Side-chain replacements in an antibody Fv against an EssD-like domain

A site built mostly from loops poses a mixed chemical problem: charged side chains, exposed backbone and small nonpolar patches lie together, and burying a polar group is costly unless it finds a partner. The site considered here belongs to a type VII secretion system protein EssD-like domain-containing protein from Gammaproteobacteria.

Target sequence: MTGCPNSIKYGELDHLGRPTGVHATLDKGHINMGTHANPDIQPPGFITGKCSNRARGHLLGRQLGGSGDDVRNLVTLQQRPANTPVMSGVEGRIRKALEQGEVVEMSSIPIYKGPSRIPAGITMKAEGSGGFFEYVTVLNPPGI

Starting Fv: VH: QITLKESGPTLVKPTQTLTLTCTFSGFVPLPYTRLGSWIRQPPGKALEWLASIWTNDNKDYNPSLKSRLTVTKDTSKNQVVLTMTNMDPVDTATYYCARMGRTGLAYWGQGTLVTVSS VL: DIQMTQSPSSLSTSVGDRVTITCRASQDIDVYLAWYQQKPGKAPKLLIYDADKLQSGVASRFSGSGSGTDFTFTISSLQPEDVATYFCQQAEDDLLTFGQGTKLEIK

Folding the sequences together gives this model.
């Protein structure tokens, strides 16, 4: 099933308006089917400017088919190191499994401490049909 | 049918405070998006962004004018309000409210010319 | 603060000609650039968003390209109704900075 849009499930925002996670079944048809982060979205806790070390981070990356237009797919991450290279590295390894013909089942779940607007970490799990496996929590500590 | 309309005085005297209201309709604001932006254009000159307000009440201001600008919203009335202090004849311009689509401002009001003179 | 520099400031050319306008950002803005057309007495009209994406309802003779700091707007074949001032605008840092504009006229 190549690039089927209904294979990506965005969790609804919680009662504090925070993203709750993304689950997806991916194949090579999803590669590069996503969109750039929409600059008209400020994820919870976002601070403007490159000097802030903040990014509009995709829970499911653009290169894996994740939407940059859906507020449920965007969280505030440290631009470095959480967004790049740590999270982008995980996404790159998933992409390679897709390129090799695996179907990958994955989730990307933000972990919050109390009422914090910014996740303390992102837990990413991916299981491929050909044996690919990834299970990591990307740390996203406050950088201010 | 997204619509925006500017309202407020068209003539102010130097040193006075300008208050403009943008009334909007035709959309339901999404969380964490820009509710509206203010842009001005002196006659025959370039567009100048002034301020934006977000649905979460975050605000961004043109750094060169920040000390003179305040933007607020009243979501119950579908309004965004710009206040600009200490008006001067060089501030004579058409003032627009606008709303972004994706990266660009896809929806504009018709604009209101504000003249600052004695 | 990100500065946007447009070139040229004015341009006079003939119907049917290819028109090229450039916009340079003082910092890397990725693809977060828009192009506008403005006719006298009217609000600006969005033509291009995300550097190269055509806004709905905009004629296909308009196009954009570029990323990073250097961007180009093109009218493939100038029509009489394209007489206007054209602006670029960046959105990378939420401060929505405009270029100074390019006035386009027909000879």
């Amino acid at each position: 099933m190549t690039g089927c849009p209904n294979s990506i499930k965005y969790g609804e925002l919680d009662h504090l308006g925070r993203p709750t996670g993304v689950h997806a079944t991916l194949d090579k048809g999803h590669i590069n089917m996503g969109t750039h982060a929409n600059p008209d979205i400020q994820p919870p806790g976002f601070i403007t400017g490159k000097c802030s070390n903040r990014a509009r981070g995709h829970l499911l990356g653009r290169q894996l088919g994740g939407s940059g237009d859906d507020v449920r797919n965007l969280v505030t991450l440290q631009q470095r190191p959480a967004n790049t290279p740590v999270m982008s590295g995980v996404e790159g390894r998933i992409r390679k499994a897709l390129e090799q013909g695996e179907v990958v089942e994955m989730s990307s779940i933000p972990i919050y401490k109390g009422p914090s607007r910014i996740p303390a970490g992102i837990t990413m799990k991916a299981e491929g049909s050909g044996g690919f496996f990834e299970y990591v929590t990307v740390l996203n500590p406050p950088g201010i | 049918q997204i619509t925006l309309k500017e309202s407020g005085p068209t003539l102010v005297k130097p040193t006075q405070t300008l208050t403009l209201t943008c009334t909007f309709s035709g959309f339901v604001p999404l969380p964490y998006t820009r509710l509206g932006s203010w842009i001005r254009q002196p006659p025959g000159k370039a567009l100048e962004w002034l301020a934006s307000i977000w649905t979460n009440d975050n605000k961004d201001y043109n750094p060169s004018l920040k000390s003179r600008l305040t933007v607020t919203k009243d979501t119950s009335k579908n309004q965004v309000v710009l206040t600009m202090t200490n008006m001067d004849p060089v501030d004579t311009a058409t003032y627009y409210c606008a709303r972004m689509g994706r990266t660009g401002l896809a929806y504009w009001g018709q604009g209101t010319l504000v003249t600052v003179s004695s | 603060d990100i500065q946007m520099t447009q070139s040229p400031s004015s341009l006079s050319t003939s119907v049917g000609d290819r028109v090229t306008i450039t916009c340079r950002a003082s910092q890397d803005i990725d693809v977060y650039l828009a192009w506008y057309q403005q006719k006298p007495g009217k609000a600006p009209k969005l033509l291009i968003y995300d550097a190269d994406k055509l806004q709905s309802g905009v004629a296909s003779r308009f196009s954009g390209s570029g990323s990073g700091t250097d961007f180009t707007f093109t009218i493939s074949s100038l029509q009489p109704e394209d007489v206007a001032t054209y602006f670029c605008q960046q959105a990378e840092d939420d401060l929505l900075t405009f270029g100074q504009g390019t006035k386009l006229e027909i000879k």

All structures and binding outcomes here are computed predictions, not measurements. Numbering is sequential along each chain and follows no antibody scheme. Binder residues are marked VH or VL, and unmarked residues belong to the target. Each variant is made from, and compared with, the best design so far, called the working design.

VL V31->I lengthens a CDR-L1 side chain that rests against target H36. The replacement is predicted to improve binding and is carried forward. Isoleucine meets the same histidine, and its extra carbon may cover the ring more fully.

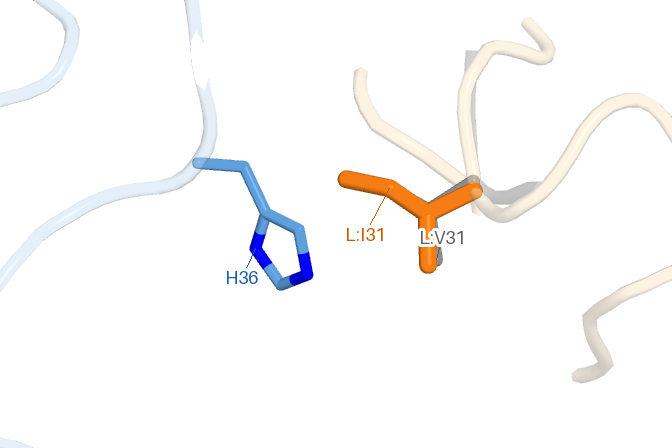
VL V31->I beside target H36, with the old side chain gray, the new one orange and target residues blue. Here and below, any dashes link polar atoms that lie close in one sampled model; some don't hold up in repeat predictions, and the text doesn't count them.

VH R102->N replaces a CDR-H3 arginine that forms a salt bridge with D69, hydrogen-bonds to the H36 backbone and lies against N38. The variant behaves in the model as a severely compromised binder and is discarded. No reliable bound arrangement emerges. Asparagine is short and neutral, so it probably cannot span these partners or complement the charge of D69.

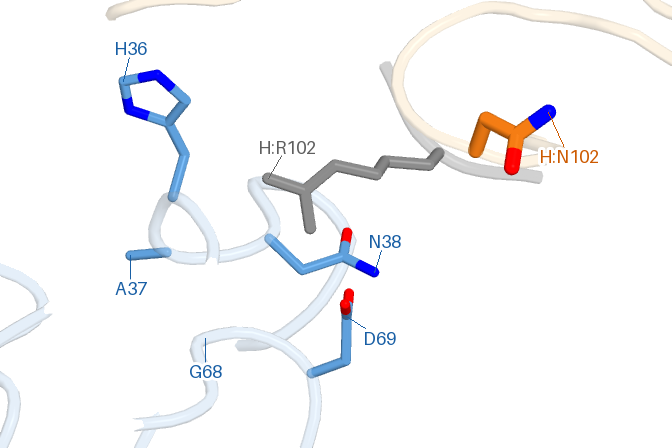
VH R102->N with target H36, N38 and D69.

VL D93->G removes a CDR-L3 side chain that only grazes T48. The model estimates that binding diminishes, and the aspartate stays. Glycine makes no lasting contact, and VL A91 loses its packing against P39. Added backbone freedom may loosen the loop that positions this neighbor.

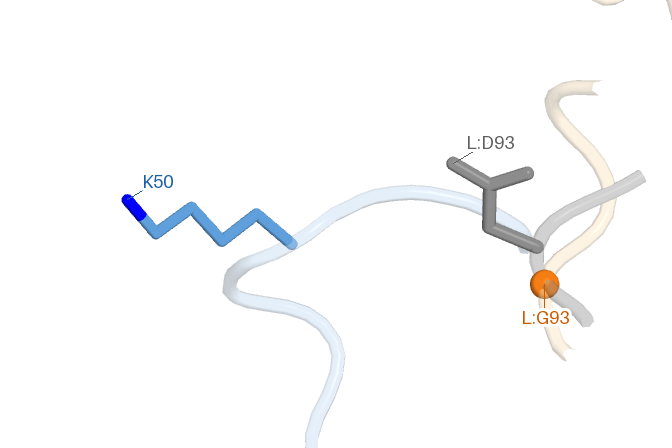
VL D93->G with target K50.

VH M100->D + VL E92->M changes a CDR-H3 methionine lying against D40 and a CDR-L3 glutamate that brushes R56. Predicted affinity stands far below that of the working design, and neither replacement is kept. The complex cannot be modelled with confidence. Repulsion between the new carboxylate and D40 is a plausible cause, but the two effects cannot be separated.

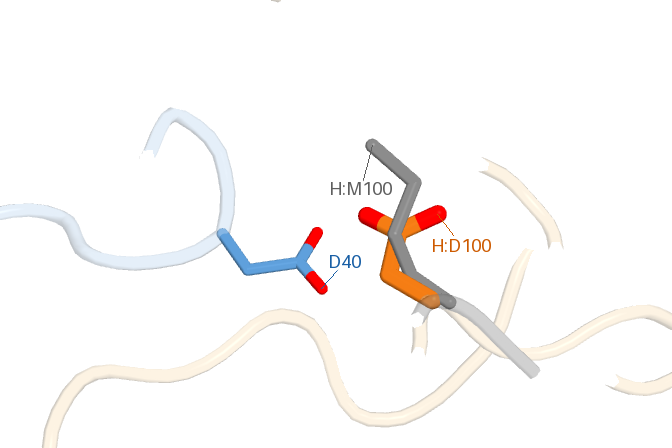
VH M100->D with target D40.

VH T103->Y puts a large aromatic residue in place of a CDR-H3 threonine that lightly touches P39 in the working design. Against the target, this is a predicted regression, and threonine is retained. Tyrosine gains a hydrogen bond to D69, but VH R102 loses its bond to the H36 backbone and its packing on N38. The new interaction appears to cost more at the neighboring arginine than it returns.

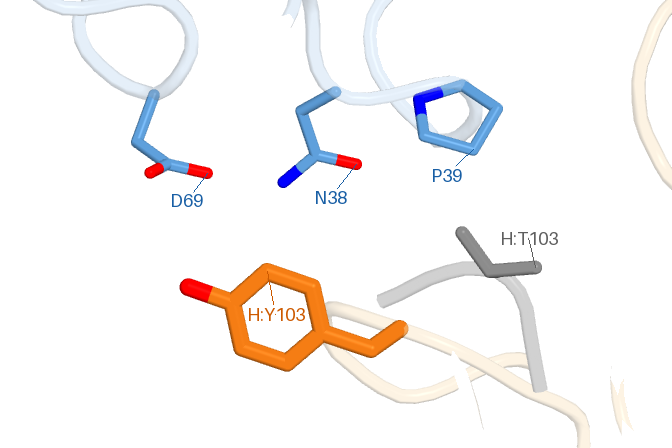
VH T103->Y with target N38, P39 and D69.

VH P31->L replaces a CDR-H1 proline that has no persistent contact with the target. Predicted affinity is classed as improved, and leucine joins the working design. It just reaches L13 and V71. These light nonpolar contacts may help, as may releasing the backbone from the proline ring.

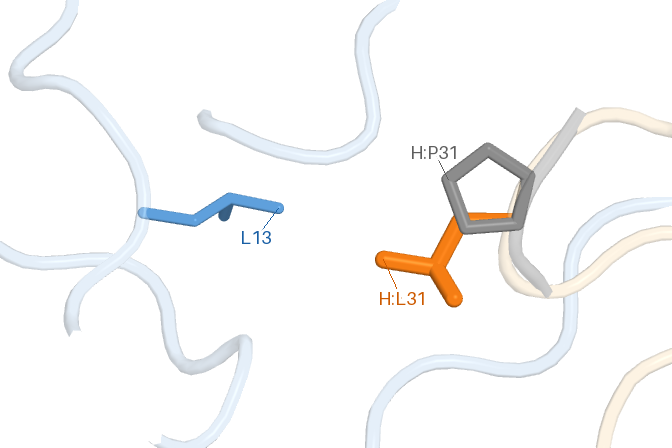
VH P31->L with target L13.

VH T103->V returns to the threonine at the edge of P39, exchanging its hydroxyl for a methyl group. The replacement is predicted to impair binding greatly and is dropped. Valine packs against P39, so the contacts do not explain the loss. The hydroxyl may support the loop's shape or solvation in a way that neither valine nor the much larger tyrosine reproduces.

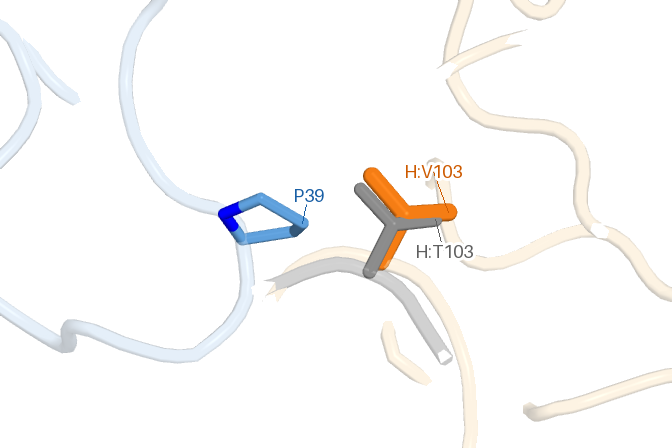
VH T103->V with target P39.

VH Y32->M + VH R102->V alters two loops. The CDR-H1 tyrosine hydrogen-bonds to the G17 backbone, pairs its own backbone with that of Q42, and rests on P44 and V71, while the arginine engages H36, N38 and D69. The variant behaves computationally as a far poorer binder and is set aside. It has no dependable placement on the target. Losing the arginine might suffice, given the asparagine result, so the tyrosine's share is unknown.

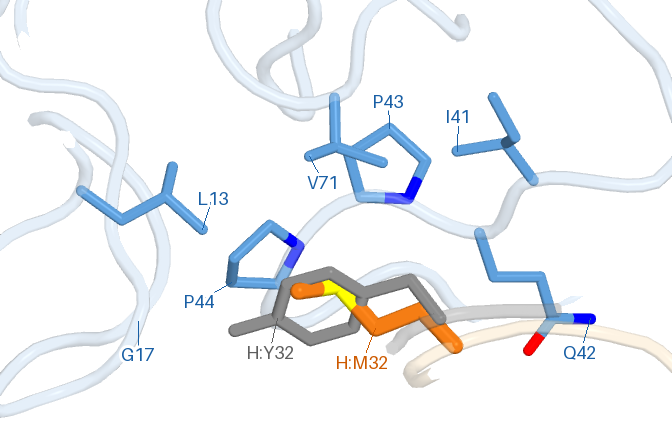
VH Y32->M with target G17, Q42, P44 and V71.

VH R34->M + VL A91->K removes a positive charge from CDR-H1 and adds one to CDR-L3. The arginine lies against D40, forms a salt bridge with it and hydrogen-bonds to the P39 backbone, while the alanine sits on P39. The model estimates sharply diminished binding, and the pair is rejected. Methionine keeps only a bond from its backbone to D40, and lysine still contacts P39. VH W54 loses I41 and VH R102 loses its bond to H36, although VH D60 gains a bond to Q42 and VH M100 reaches P39. The missing salt bridge and crowding by lysine could both contribute.

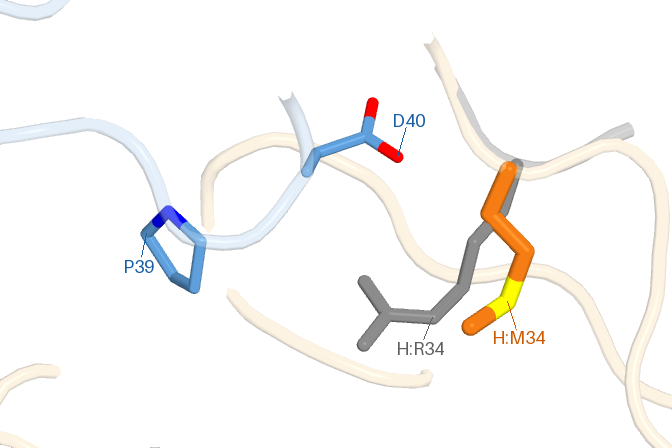
VH R34->M with target P39 and D40.

VH R34->K changes that arginine alone, preserving a positive charge at the position facing P39 and D40. Computed affinity stands below that of the working design, so arginine remains. Like methionine, lysine retains only the backbone bond to D40, and here VL A91 also loses contact with P39. Charge alone seems insufficient, probably because the flat guanidinium group offers reach and hydrogen-bond geometry that an amine lacks.

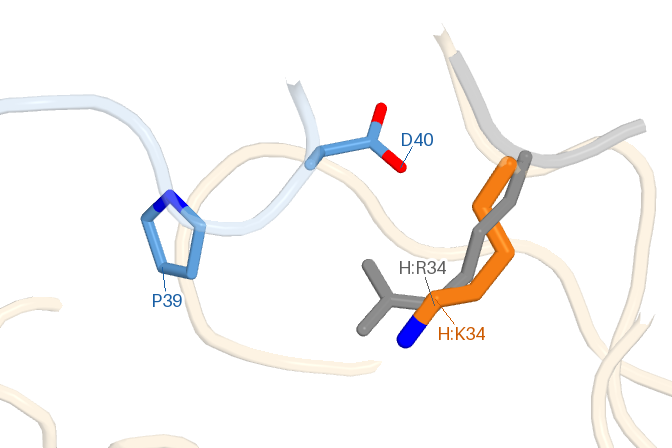
VH R34->K with target P39 and D40.

VH G101->F adds an aromatic ring at a CDR-H3 glycine that skims N38 and D40. The result is a predicted improvement on the working design and is adopted. Phenylalanine itself has no stable target contact, but VH T103 now settles against P39. The benefit is probably indirect, perhaps through restraint of the loop.

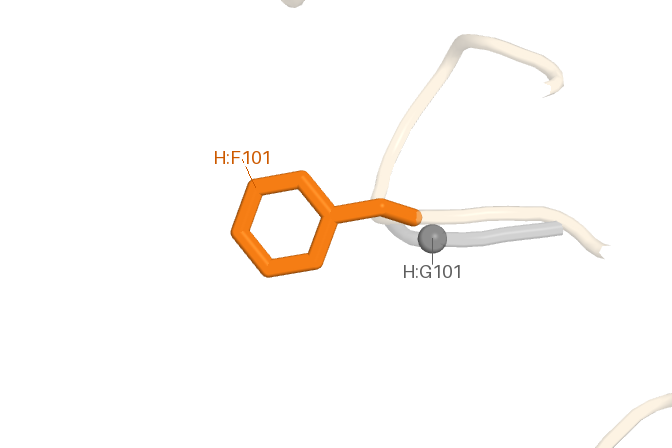
VH G101->F, with no target residue near enough to be drawn.

VH D60->Y replaces a CDR-H2 aspartate that lies against T48 and hydrogen-bonds to it. Modelled affinity is classed as compromised, and the aspartate is kept. Tyrosine still touches T48 and bonds to its backbone and to Q42. However, VH T33 and VH R34 lose their packing on D40, even as VH R34 gains a backbone-to-backbone bond there. The larger ring may shift the fit around D40.

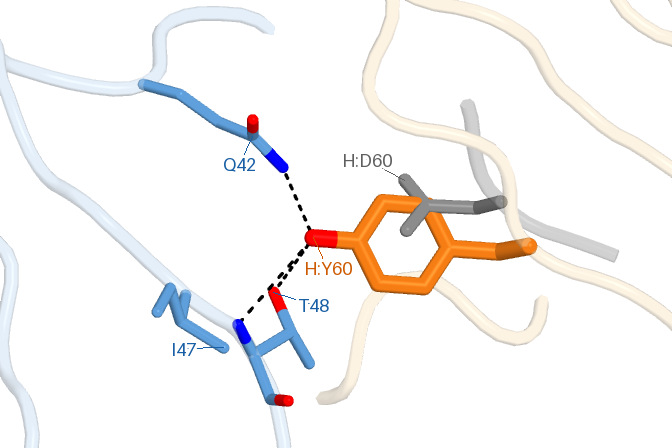
VH D60->Y with target Q42, I47 and T48.

VL Y32->K replaces a CDR-L1 tyrosine that covers P39 and hydrogen-bonds to the A37 backbone. The change is expected to impair binding and is not retained. Lysine only brushes P39, the bond to A37 disappears, and VH D60 loses its packing on T48. Aromatic rings pack well against proline, and a flexible charged chain is likely a poor substitute.

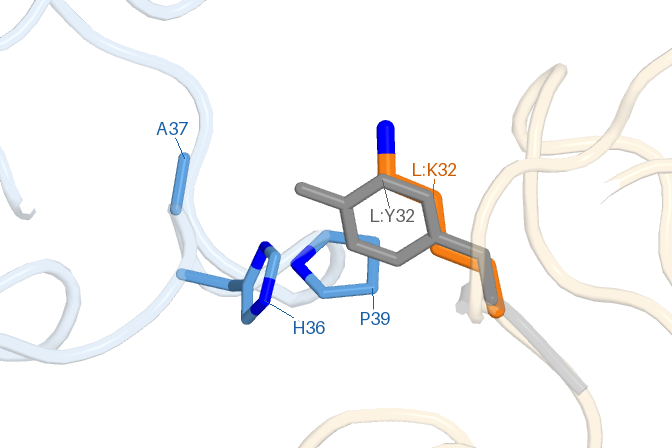
VL Y32->K with target H36, A37 and P39.

VH L30->K + VH N56->Q changes a CDR-H1 leucine without consistent target contact and a CDR-H2 asparagine at the fringe of Q42. The variant behaves in the model as an improved binder, and both replacements are carried forward. Lysine makes no regular contact and glutamine still only grazes Q42, but VH D60 and VL D94 gain hydrogen bonds to Q42, while VH T33 loses its packing on D40. A subtle repositioning around Q42 may be responsible, though neither replacement can be credited alone.

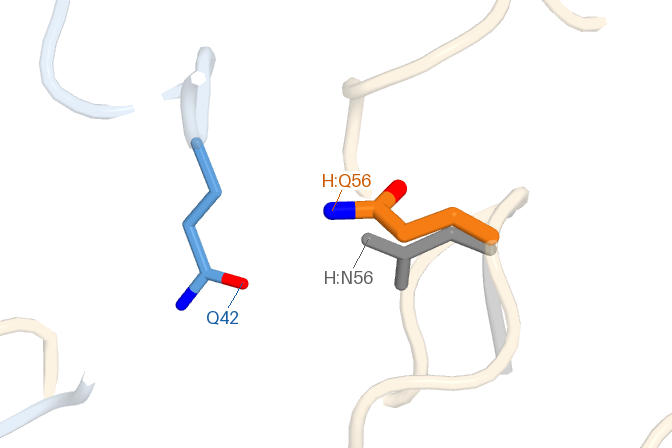
VH N56->Q with target Q42.

VL Y32->I puts a branched nonpolar residue in place of the tyrosine that engages A37 and P39. The model estimates reduced binding, and tyrosine stays. Isoleucine preserves packing on P39 but lacks the bond to A37. VL A91 loses P39, VL L95 loses T48 and VH D60 loses its bond to Q42, although VL D94 gains contacts with T48. Together with the lysine result, this suggests that the position benefits from a ring bearing a hydroxyl.

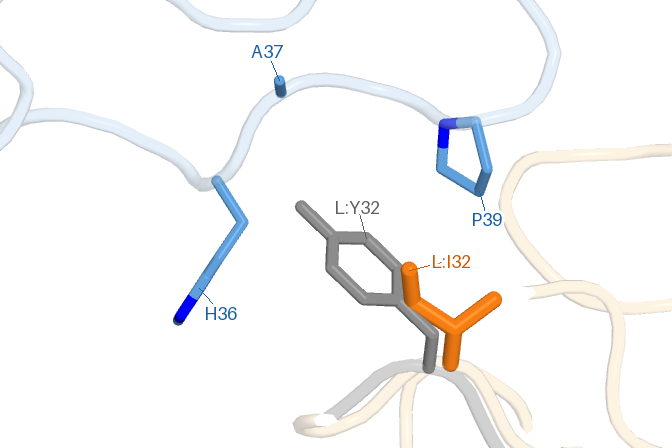
VL Y32->I with target H36, A37 and P39.

VL D30->P replaces a CDR-L1 aspartate in marginal contact with H36. Predicted affinity stands about level with that of the working design, which is left unchanged. Proline has no sustained contact with the target, suggesting that the aspartate's light touch contributes little.

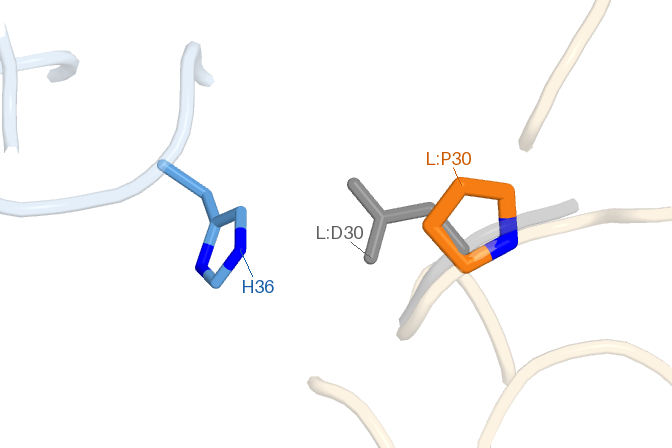
VL D30->P with target H36.

The best design overall combines VH L30->K + VH P31->L + VH N56->Q + VH G101->F + VL V31->I. It is predicted to bind far better than the starting Fv, and its interface is modelled with confidence.

Final Fv: VH: QITLKESGPTLVKPTQTLTLTCTFSGFVPKLYTRLGSWIRQPPGKALEWLASIWTQDNKDYNPSLKSRLTVTKDTSKNQVVLTMTNMDPVDTATYYCARMFRTGLAYWGQGTLVTVSS VL: DIQMTQSPSSLSTSVGDRVTITCRASQDIDIYLAWYQQKPGKAPKLLIYDADKLQSGVASRFSGSGSGTDFTFTISSLQPEDVATYFCQQAEDDLLTFGQGTKLEIK

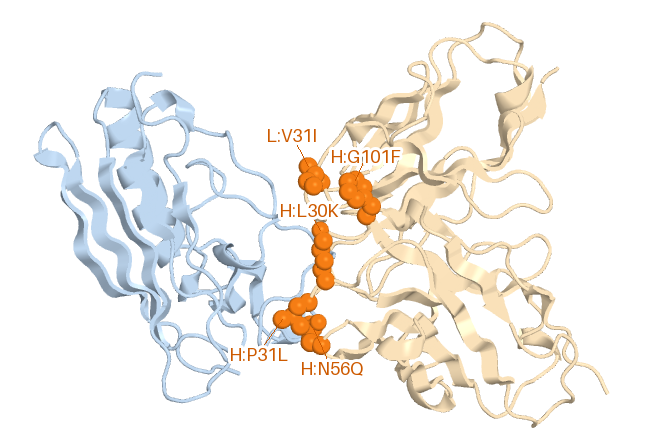
The final complex, with the target pale blue, the binder pale orange and side chains that differ from the start as orange spheres.

The predictions favor a binder that surrounds the target loop from H36 to Q42 with well-matched side chains. Arginine is preferred at VH 34 and VH 102, where it pairs with D40 and D69, respectively, and also bonds to target backbone. Tyrosine suits VL 32 over A37 and P39, threonine suits VH 103 beside P39, and aspartate suits VH 60 at Q42 and T48. VH Y32, VH W54 and VH M100 supply further packing, VH N58 bonds to Q42, and VL D94 pairs with R56, although no variant isolates their contributions.

The predicted gains lie around this core: isoleucine at VL 31 against H36, leucine at VH 31 near L13 and V71, phenylalanine at VH 101, and VH K30 together with VH Q56. The predictions disfavor shortening either arginine, putting glycine at VL 93, and introducing bulky residues that gain a hydrogen bond while disturbing established contacts. Less certainly, they also disfavor an acidic side chain facing D40.